The starting design is an 80-residue minibinder, made almost entirely of helices, that sits on the DUF4019 domain-containing protein from Undibacterium. Every pose and every ranking here is a computed prediction, so experiments could turn out differently.

Target sequence: MKLLAIFTLIAGMFTHLLANAGETGTAGQIPQAQAIASQWLALLDKDQFTESWKQSATLLQQSVPQHQWQEAMNNIRTSLGTVMSRQLKSAEARSSLPGAPDGEYVVIQYETRYTNKAAAIETITPMKEKDGTWHVAGYYIR
Starting binder sequence: DEELEEIVEEIEEAAENGDIEKTRELLKEFVEEVDDDNPEYQFANFLLSSRFVKKHGLKALAKDGDIDEALEILFGVDLQ

The predicted pose of the binder on its target:
Amino acid sequence: MKLLAIFTLIAGMFTHLLANAGETGTAGQIPQAQAIASQWLALLDKDQFTESWKQSATLLQQSVPQHQWQEAMNNIRTSLGTVMSRQLKSAEARSSLPGAPDGEYVVIQYETRYTNKAAAIETITPMKEKDGTWHVAGYYIR
Amino acid sequence: DEELEEIVEEIEEAAENGDIEKTRELLKEFVEEVDDDNPEYQFANFLLSSRFVKKHGLKALAKDGDIDEALEILFGVDLQ
């Protein structure tokens, strides 16, 4: 009975992993994009705002000058306070986003609690750059 | 989403025409329509607002130069 249940779970996990491994395109790269988003958010949480800009996608860097990014993030994070919790809500692959060049994007939402804001939704949008690496192209907090 | 594409096109046209006041007004209206469950709208709002910021400065995003209003438009956060 336990051996049969373990074998079924392992077979189900392998089938799931093989399906993901066989998937091509942006959806198969969601874990990589989410890891980049999480690492990038850690920079914001440590008040490393200049570094978050330097590690962002070219699209973001060309849209927001570094000094205005640093000013904006400092004001926002001072007002919100410290991150108390952050939980993944969703991650969805996109090949087209209005107002942006066609490409490979993952739109990721977190449910985030700050000391001064009990319920926030953070939206982080990594994009795949020409060299095949993922970098954050957008950030939104509601 | 055909509605989102129409909103984006209207904002882009105002910006291309150099109509700063109209572009600001459209961005303000857009952020008021963005829902928590519409991440494509959120991304579009960020990109369009950030392009305005690059050209005119962060405070210009708010009619009275209020930094909190400017940040609300750019990032959707409620600081007021």

In the modelled pose, the binder's helix 3 carries most of the interface. Its F43 and F46 press into a greasy patch of the target that includes L60, W69, L97 and G138, while L47 covers the target's L59 and A100. Acidic residues sit opposite basic ones: binder E40 pairs with target R94, and binder D37 with target K89. Helix 4 adds L71 and F75 against the target's A72 and I76, and backbone hydrogen bonds from the binder's F75 and V77 to target I141 tie down the far end. Each step below tests substitutions on the working design, the best found so far.

Can the E40Y + G76L variant out-bind the working design? E40 is on helix 3, and G76 is in the loop after helix 4.

Result: No, it is predicted to fall far short, and the working design stays. E40 had a salt bridge with target R94 and packed on L97, while G76 gave a backbone hydrogen bond to R142. The model settles on no reliable pose for the variant, so its new contacts can't be read. Tyrosine has no charge to offer R94, which may be part of the trouble, but the two substitutions aren't separated.

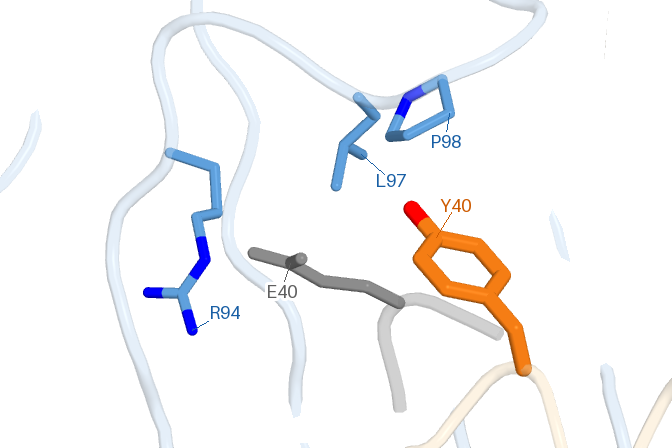
Close-up of E40Y laid onto the earlier design's pose, with the old side chain gray, the new one orange and target residues R94, L97 and P98 blue. Each close-up shows one of several predicted models, with close polar atoms joined by dashes; the text goes by what most predictions agree on, which may be fewer bonds.

Any binding benefit from A44K + L71E? A44 is on helix 3 and L71 on helix 4.

Result: No predicted benefit, no harm; the working design is kept. K44 now packs on target P98 and G99, where alanine made only slight contact. E71 still lies against A72, N75 and I76 and adds a hydrogen bond to N75. Elsewhere, binder D37 loses its salt bridge with K89, and L4 leaves P98. The gains and losses may simply offset each other.

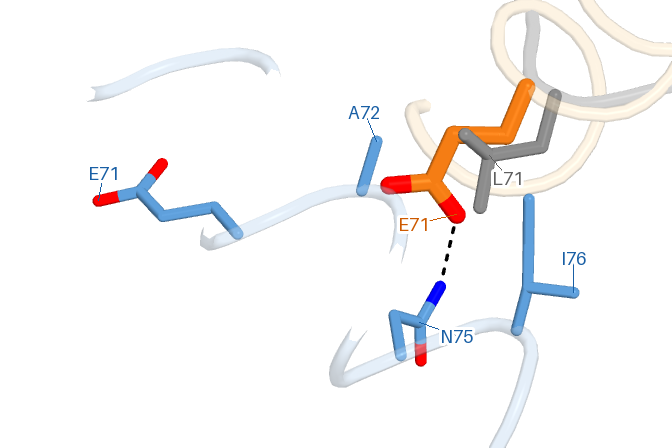
Close-up of L71E beside target residues E71, A72, N75 and I76.

Would the E40R + A44V variant bind the target less well than the working design? Both positions are on helix 3.

Result: Yes, far less well by prediction, so neither substitution is carried forward. E40 was paired with target R94, and A44 only grazed P98. Again the model gives no trustworthy pose to inspect. Arginine at 40 would set a positive charge near the positive R94, a likely source of repulsion, though the share due to A44V is unknown.

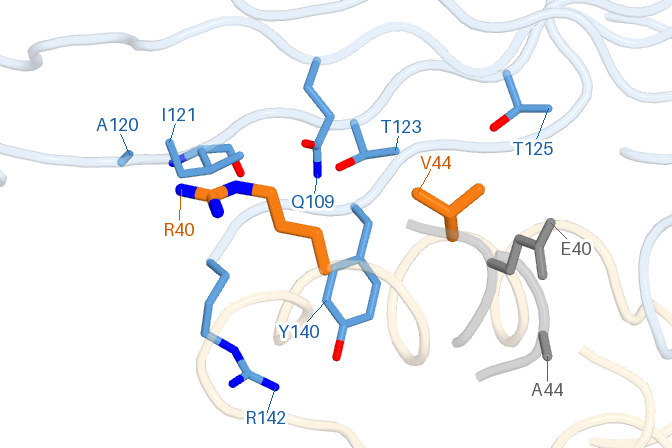
Close-up of E40R and A44V laid onto the earlier design's pose, with target residues Q109, A120, I121, T123, T125, Y140 and R142.

Is binding gained or reduced with D37R + S50P + V53K + F75L? D37 is in the loop before helix 3, S50 and V53 are on that helix, and F75 is on helix 4.

Result: Reduced, and by a wide predicted margin; the working design is unchanged. D37 made a salt bridge with target K89, S50 packed on S63, V53 had only a slight touch on Q68, and F75 filled a site lined by W69, A72, M73, I76 and Y139. No dependable pose emerges for the variant. Arginine opposite K89 may repel it, but with four substitutions at once, none can be singled out.

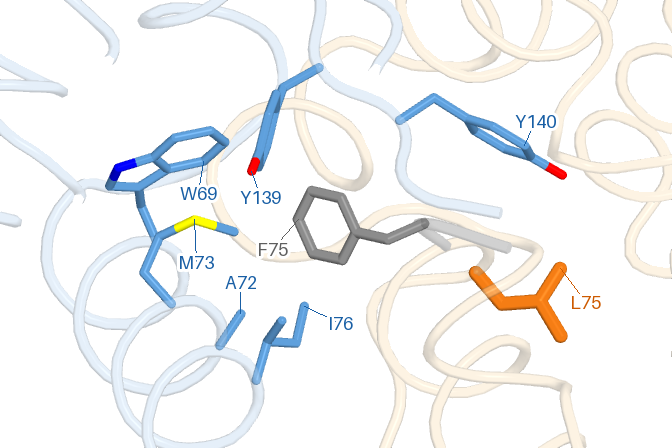
Close-up of F75L laid onto the earlier design's pose, with target residues W69, A72, M73, I76, Y139 and Y140.

Can the I20E + A62G variant out-bind the working design? I20 is on helix 2 and A62 in a loop.

Result: Yes, it is predicted to, and it becomes the new working design. Neither position has a steady contact with the target before or after. Elsewhere, binder E40 and A44 now pack on target P98. Those small shifts don't clearly explain the improvement, and the pair isn't separated.

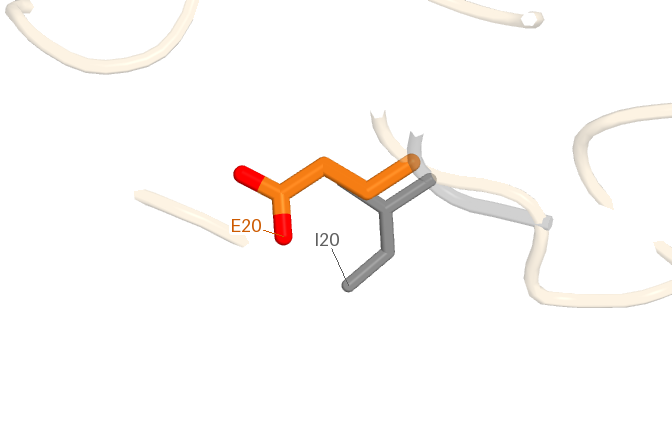
Close-up of I20E, with no target residue close enough to be drawn.

Any binding benefit from F46W, in the middle of helix 3?

Result: None; it's a predicted liability, and F46 stays. Phenylalanine packs on target L60, W69 and G138. Tryptophan keeps all three, adds V64, and its side chain hydrogen-bonds to the backbone of A137. Meanwhile the neighboring binder F43 loses its packing on A137 and G138. The larger ring may be crowding F43 out, which would make the new contacts a poor trade.

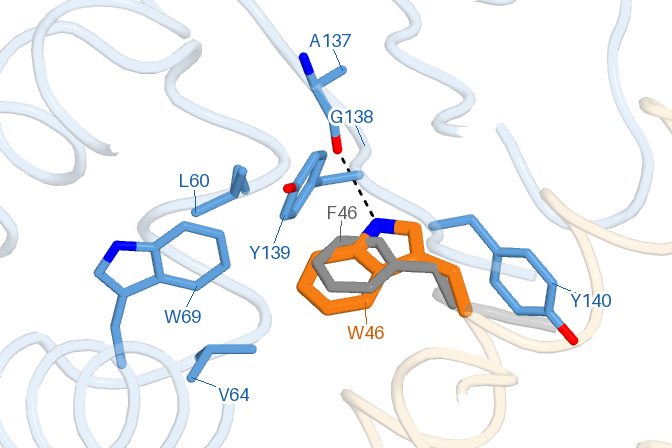
Close-up of F46W among target residues L60, V64, W69, A137, G138, Y139 and Y140.

Would the F43N + F46H variant bind the target less well than the working design? Both residues are on helix 3.

Result: Yes, far less well by prediction, and both phenylalanines remain. N43 keeps L97 and T125 and gains a hydrogen bond to T125, but gives up A100, Y105, A137 and G138. H46 keeps G138 and its side chain bonds to the backbone of Y139, but L60 and W69 are lost. A new salt bridge between binder D36 and target R142 doesn't rescue the design. Polar groups probably replace greasy contact poorly here.

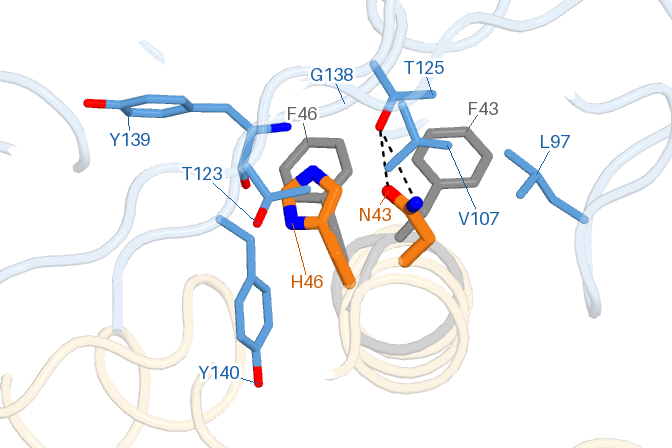
Close-up of F43N and F46H with target residues L97, V107, T123, T125, G138, Y139 and Y140.

Is binding gained or reduced with N45F, also on helix 3?

Result: Neither; it's predicted to be about unchanged, and N45 stays in the working design. Both asparagine and phenylalanine pack on target Y140. Around them, binder D36 gains a salt bridge with R142 and E40 packs on R94, while E40 and A44 leave P98 and F75 leaves W69. Y140 seems to accept either a polar or an aromatic neighbor.

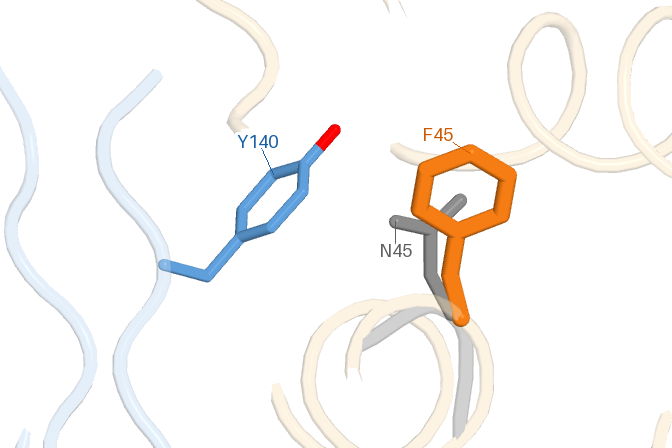
Close-up of N45F beside target residue Y140.

Can the V34E + L47N variant out-bind the working design? V34 is in the loop after helix 2, and L47 is on helix 3.

Result: No, it is predicted to fall short, and the substitutions are dropped. V34 gave a backbone hydrogen bond to target R142; E34 instead forms a salt bridge with R142 and a hydrogen bond to Y140. L47 packed on L59 and A100, whereas N47 has only a side-chain hydrogen bond to the backbone of G99. The lost greasy contact at 47 may outweigh the new charge pair, though the two changes are untested apart.

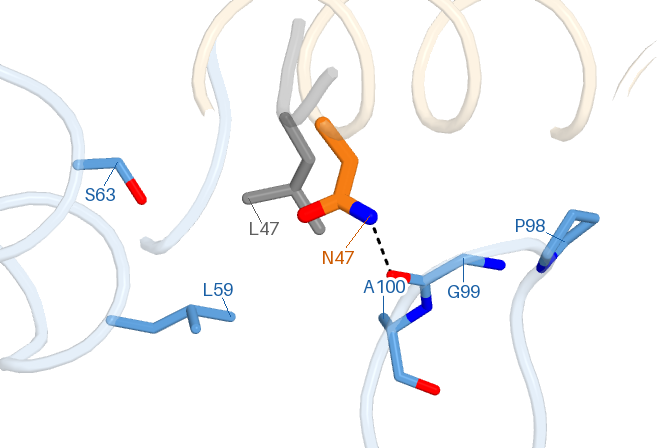
Close-up of L47N with target residues L59, S63, P98, G99 and A100.

Any binding benefit from D36E + G76A? Both are loop positions, one before helix 3 and one after helix 4.

Result: None; it's a large predicted liability, and the working design is kept. E36 makes a backbone hydrogen bond to target Q109 and packs on I121, where D36 made only light contact. A76 grazes Y140, I141 and R142 just as glycine did. Elsewhere, binder Q42 loses its hydrogen bond to Q109 and N45 leaves Y140. These losses look too modest to explain so large a drop.

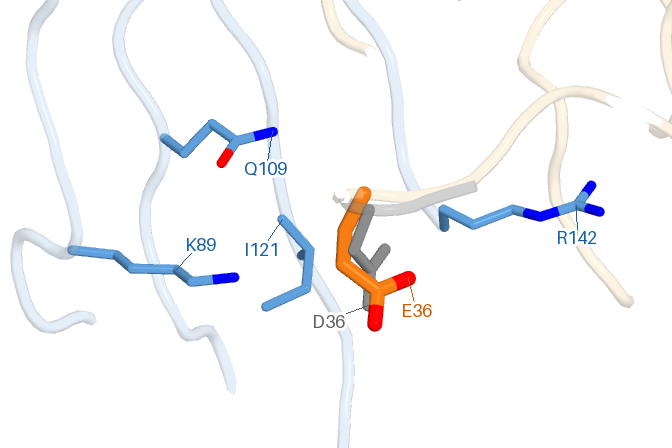
Close-up of D36E with target residues K89, Q109, I121 and R142.

Would the L71W + G76S variant bind the target less well than the working design? L71 is on helix 4, with G76 just beyond it.

Result: Yes, far less well by prediction, so L71 and G76 stay. Leucine packs on target A72, N75 and I76; tryptophan keeps only N75 and adds the target's own E71. S76 now packs on Y140. Tryptophan may be too large for the spot leucine fills, but G76S could be responsible too.

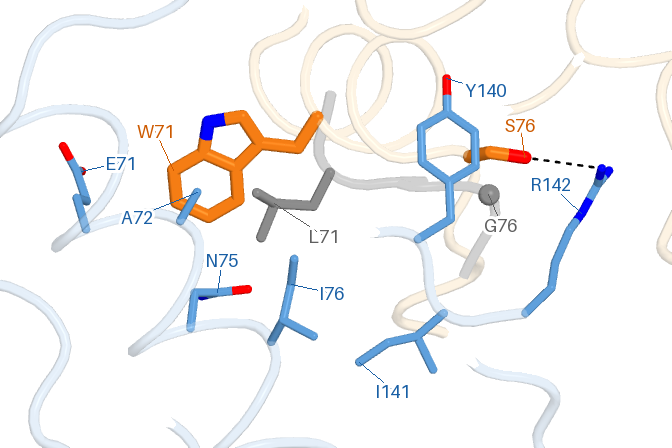
Close-up of L71W and G76S with target residues E71, A72, N75, I76, Y140, I141 and R142.

Is binding gained or reduced with D78A, in the binder's C-terminal tail?

Result: Reduced, by prediction, and D78 is retained. Aspartate lies only lightly against target K117. Alanine gains a backbone hydrogen bond to K117, and the neighboring binder L79 now packs on S79, yet the ranking drops. A plausible reason is the loss of a negative charge near the positive lysine.

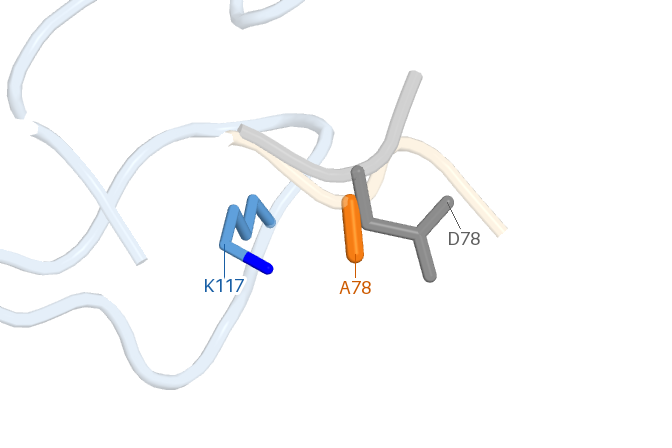
Close-up of D78A beside target residue K117.

Can the V31I + F46H variant out-bind the working design? V31 is on helix 2 and F46 on helix 3.

Result: No, it is predicted to fall short, and the working design stands. I31 packs on target Y140, which valine only grazed, and makes a backbone hydrogen bond to R142. H46 keeps G138, packs on Y139 and bonds through its side chain to that residue's backbone, but loses L60 and W69. The more polar ring may suit this greasy site less well, though V31I isn't ruled out as a cause.

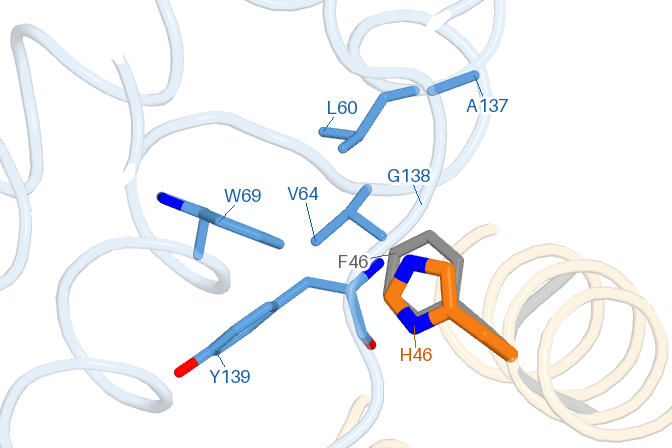
Close-up of F46H with target residues L60, V64, W69, A137, G138 and Y139.

Any binding benefit from S50A, toward the end of helix 3?

Result: Yes, a predicted benefit, and A50 joins the working design. Both serine and alanine pack on target S63. Elsewhere, binder E40 gains packing on R94 and L97 and gives up P98. Serine's hydroxyl had no hydrogen bond to the target here, so losing it may cost nothing.

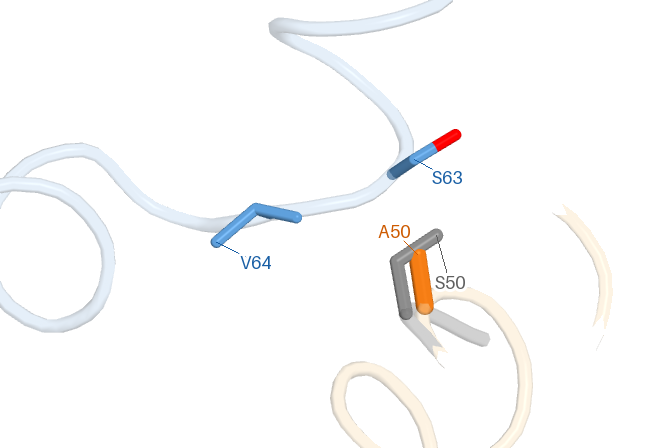
Close-up of S50A with target residues S63 and V64.

Would the K22E + N38Q + F46Y + E72R variant bind the target less well than the working design? K22 is on helix 2, N38 in a loop, F46 on helix 3 and E72 on helix 4.

Result: No, it is predicted to bind better, and all four substitutions are carried forward. Positions 22, 38 and 72 have no steady target contact before or after. Y46 keeps G138 but loses L60, V64 and W69. Elsewhere, binder D36 pairs with target R142 and D37 with K89, while E40 exchanges its salt bridge with R94 for packing on P98. The two new charge pairs may help, but no single substitution earns the credit.

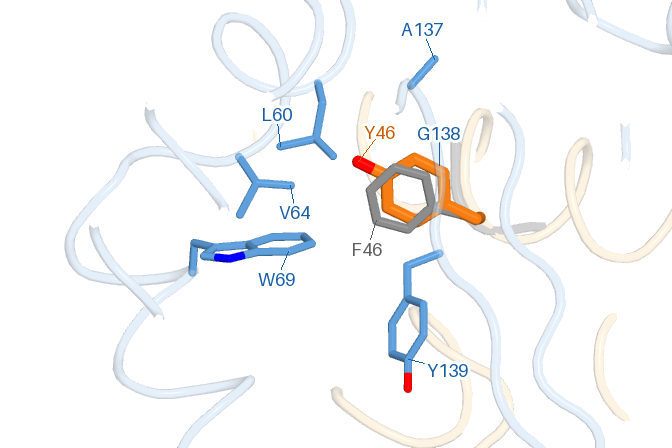
Close-up of F46Y with target residues L60, V64, W69, A137, G138 and Y139.

Is binding gained or reduced with V8N + V31W + A50W + V77L? V8 is on helix 1, V31 on helix 2, A50 on helix 3 and V77 in the loop after helix 4.

Result: Reduced, and by a wide predicted margin; none of the four is kept. N8 loses a faint touch on target P98 and G99. W31 packs on Y140 and R142, W50 spreads over V64, Q68, W69 and A72, and L77 adds K117 to its contacts with I76 and I141. Yet binder D37 loses its salt bridge with K89, and F43 leaves Y105. The added bulk may disturb the fit, but the set can't be untangled.

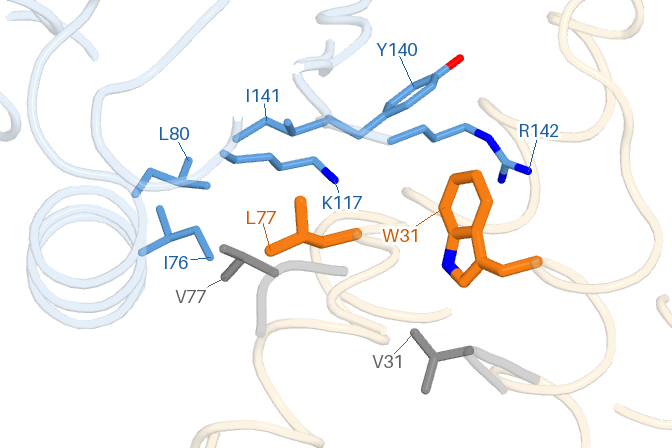
Close-up of V77L and V31W with target residues I76, L80, K117, Y140, I141 and R142.

The best design overall is therefore the one carrying I20E, A62G, S50A, K22E, N38Q, F46Y and E72R, predicted to bind far better than the start.

Final binder sequence: DEELEEIVEEIEEAAENGDEEETRELLKEFVEEVDDDQPEYQFANYLLSARFVKKHGLKALGKDGDIDEALRILFGVDLQ

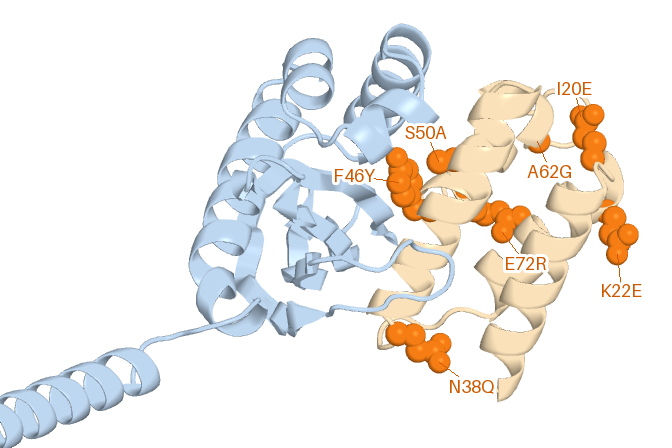
The whole final complex, with the target pale blue, the binder pale orange and the side chains that differ from the start shown as orange spheres.

What does this target want from a binder? The predictions favor a greasy helix 3 at the center. Position 43 looks best as phenylalanine, and 46 as phenylalanine or tyrosine: tryptophan alone ranks worse there, and histidine sits in two losing pairs. Leucine suits 47, and a small alanine suits 50. On helix 4, F75 fills a broad greasy site; 71 holds leucine well, tolerates glutamate in one tied pair, and appears in a losing pair as tryptophan.

Around that core, the target's basic residues favor acids on the binder: E40 near R94, D37 near K89, D36 near R142 and D78 near K117. Only D78 is tested alone, and the R94 pairing is absent from the best design, so it may not be essential. Glycine at 76 deserves caution, since leucine, alanine and serine there all rank far worse, each alongside another change. Position 45 is more forgiving. Changes away from the target can accompany gains, but the contacts don't show why. Above all, the predictions advise against counting contacts: several variants gain some and still rank lower.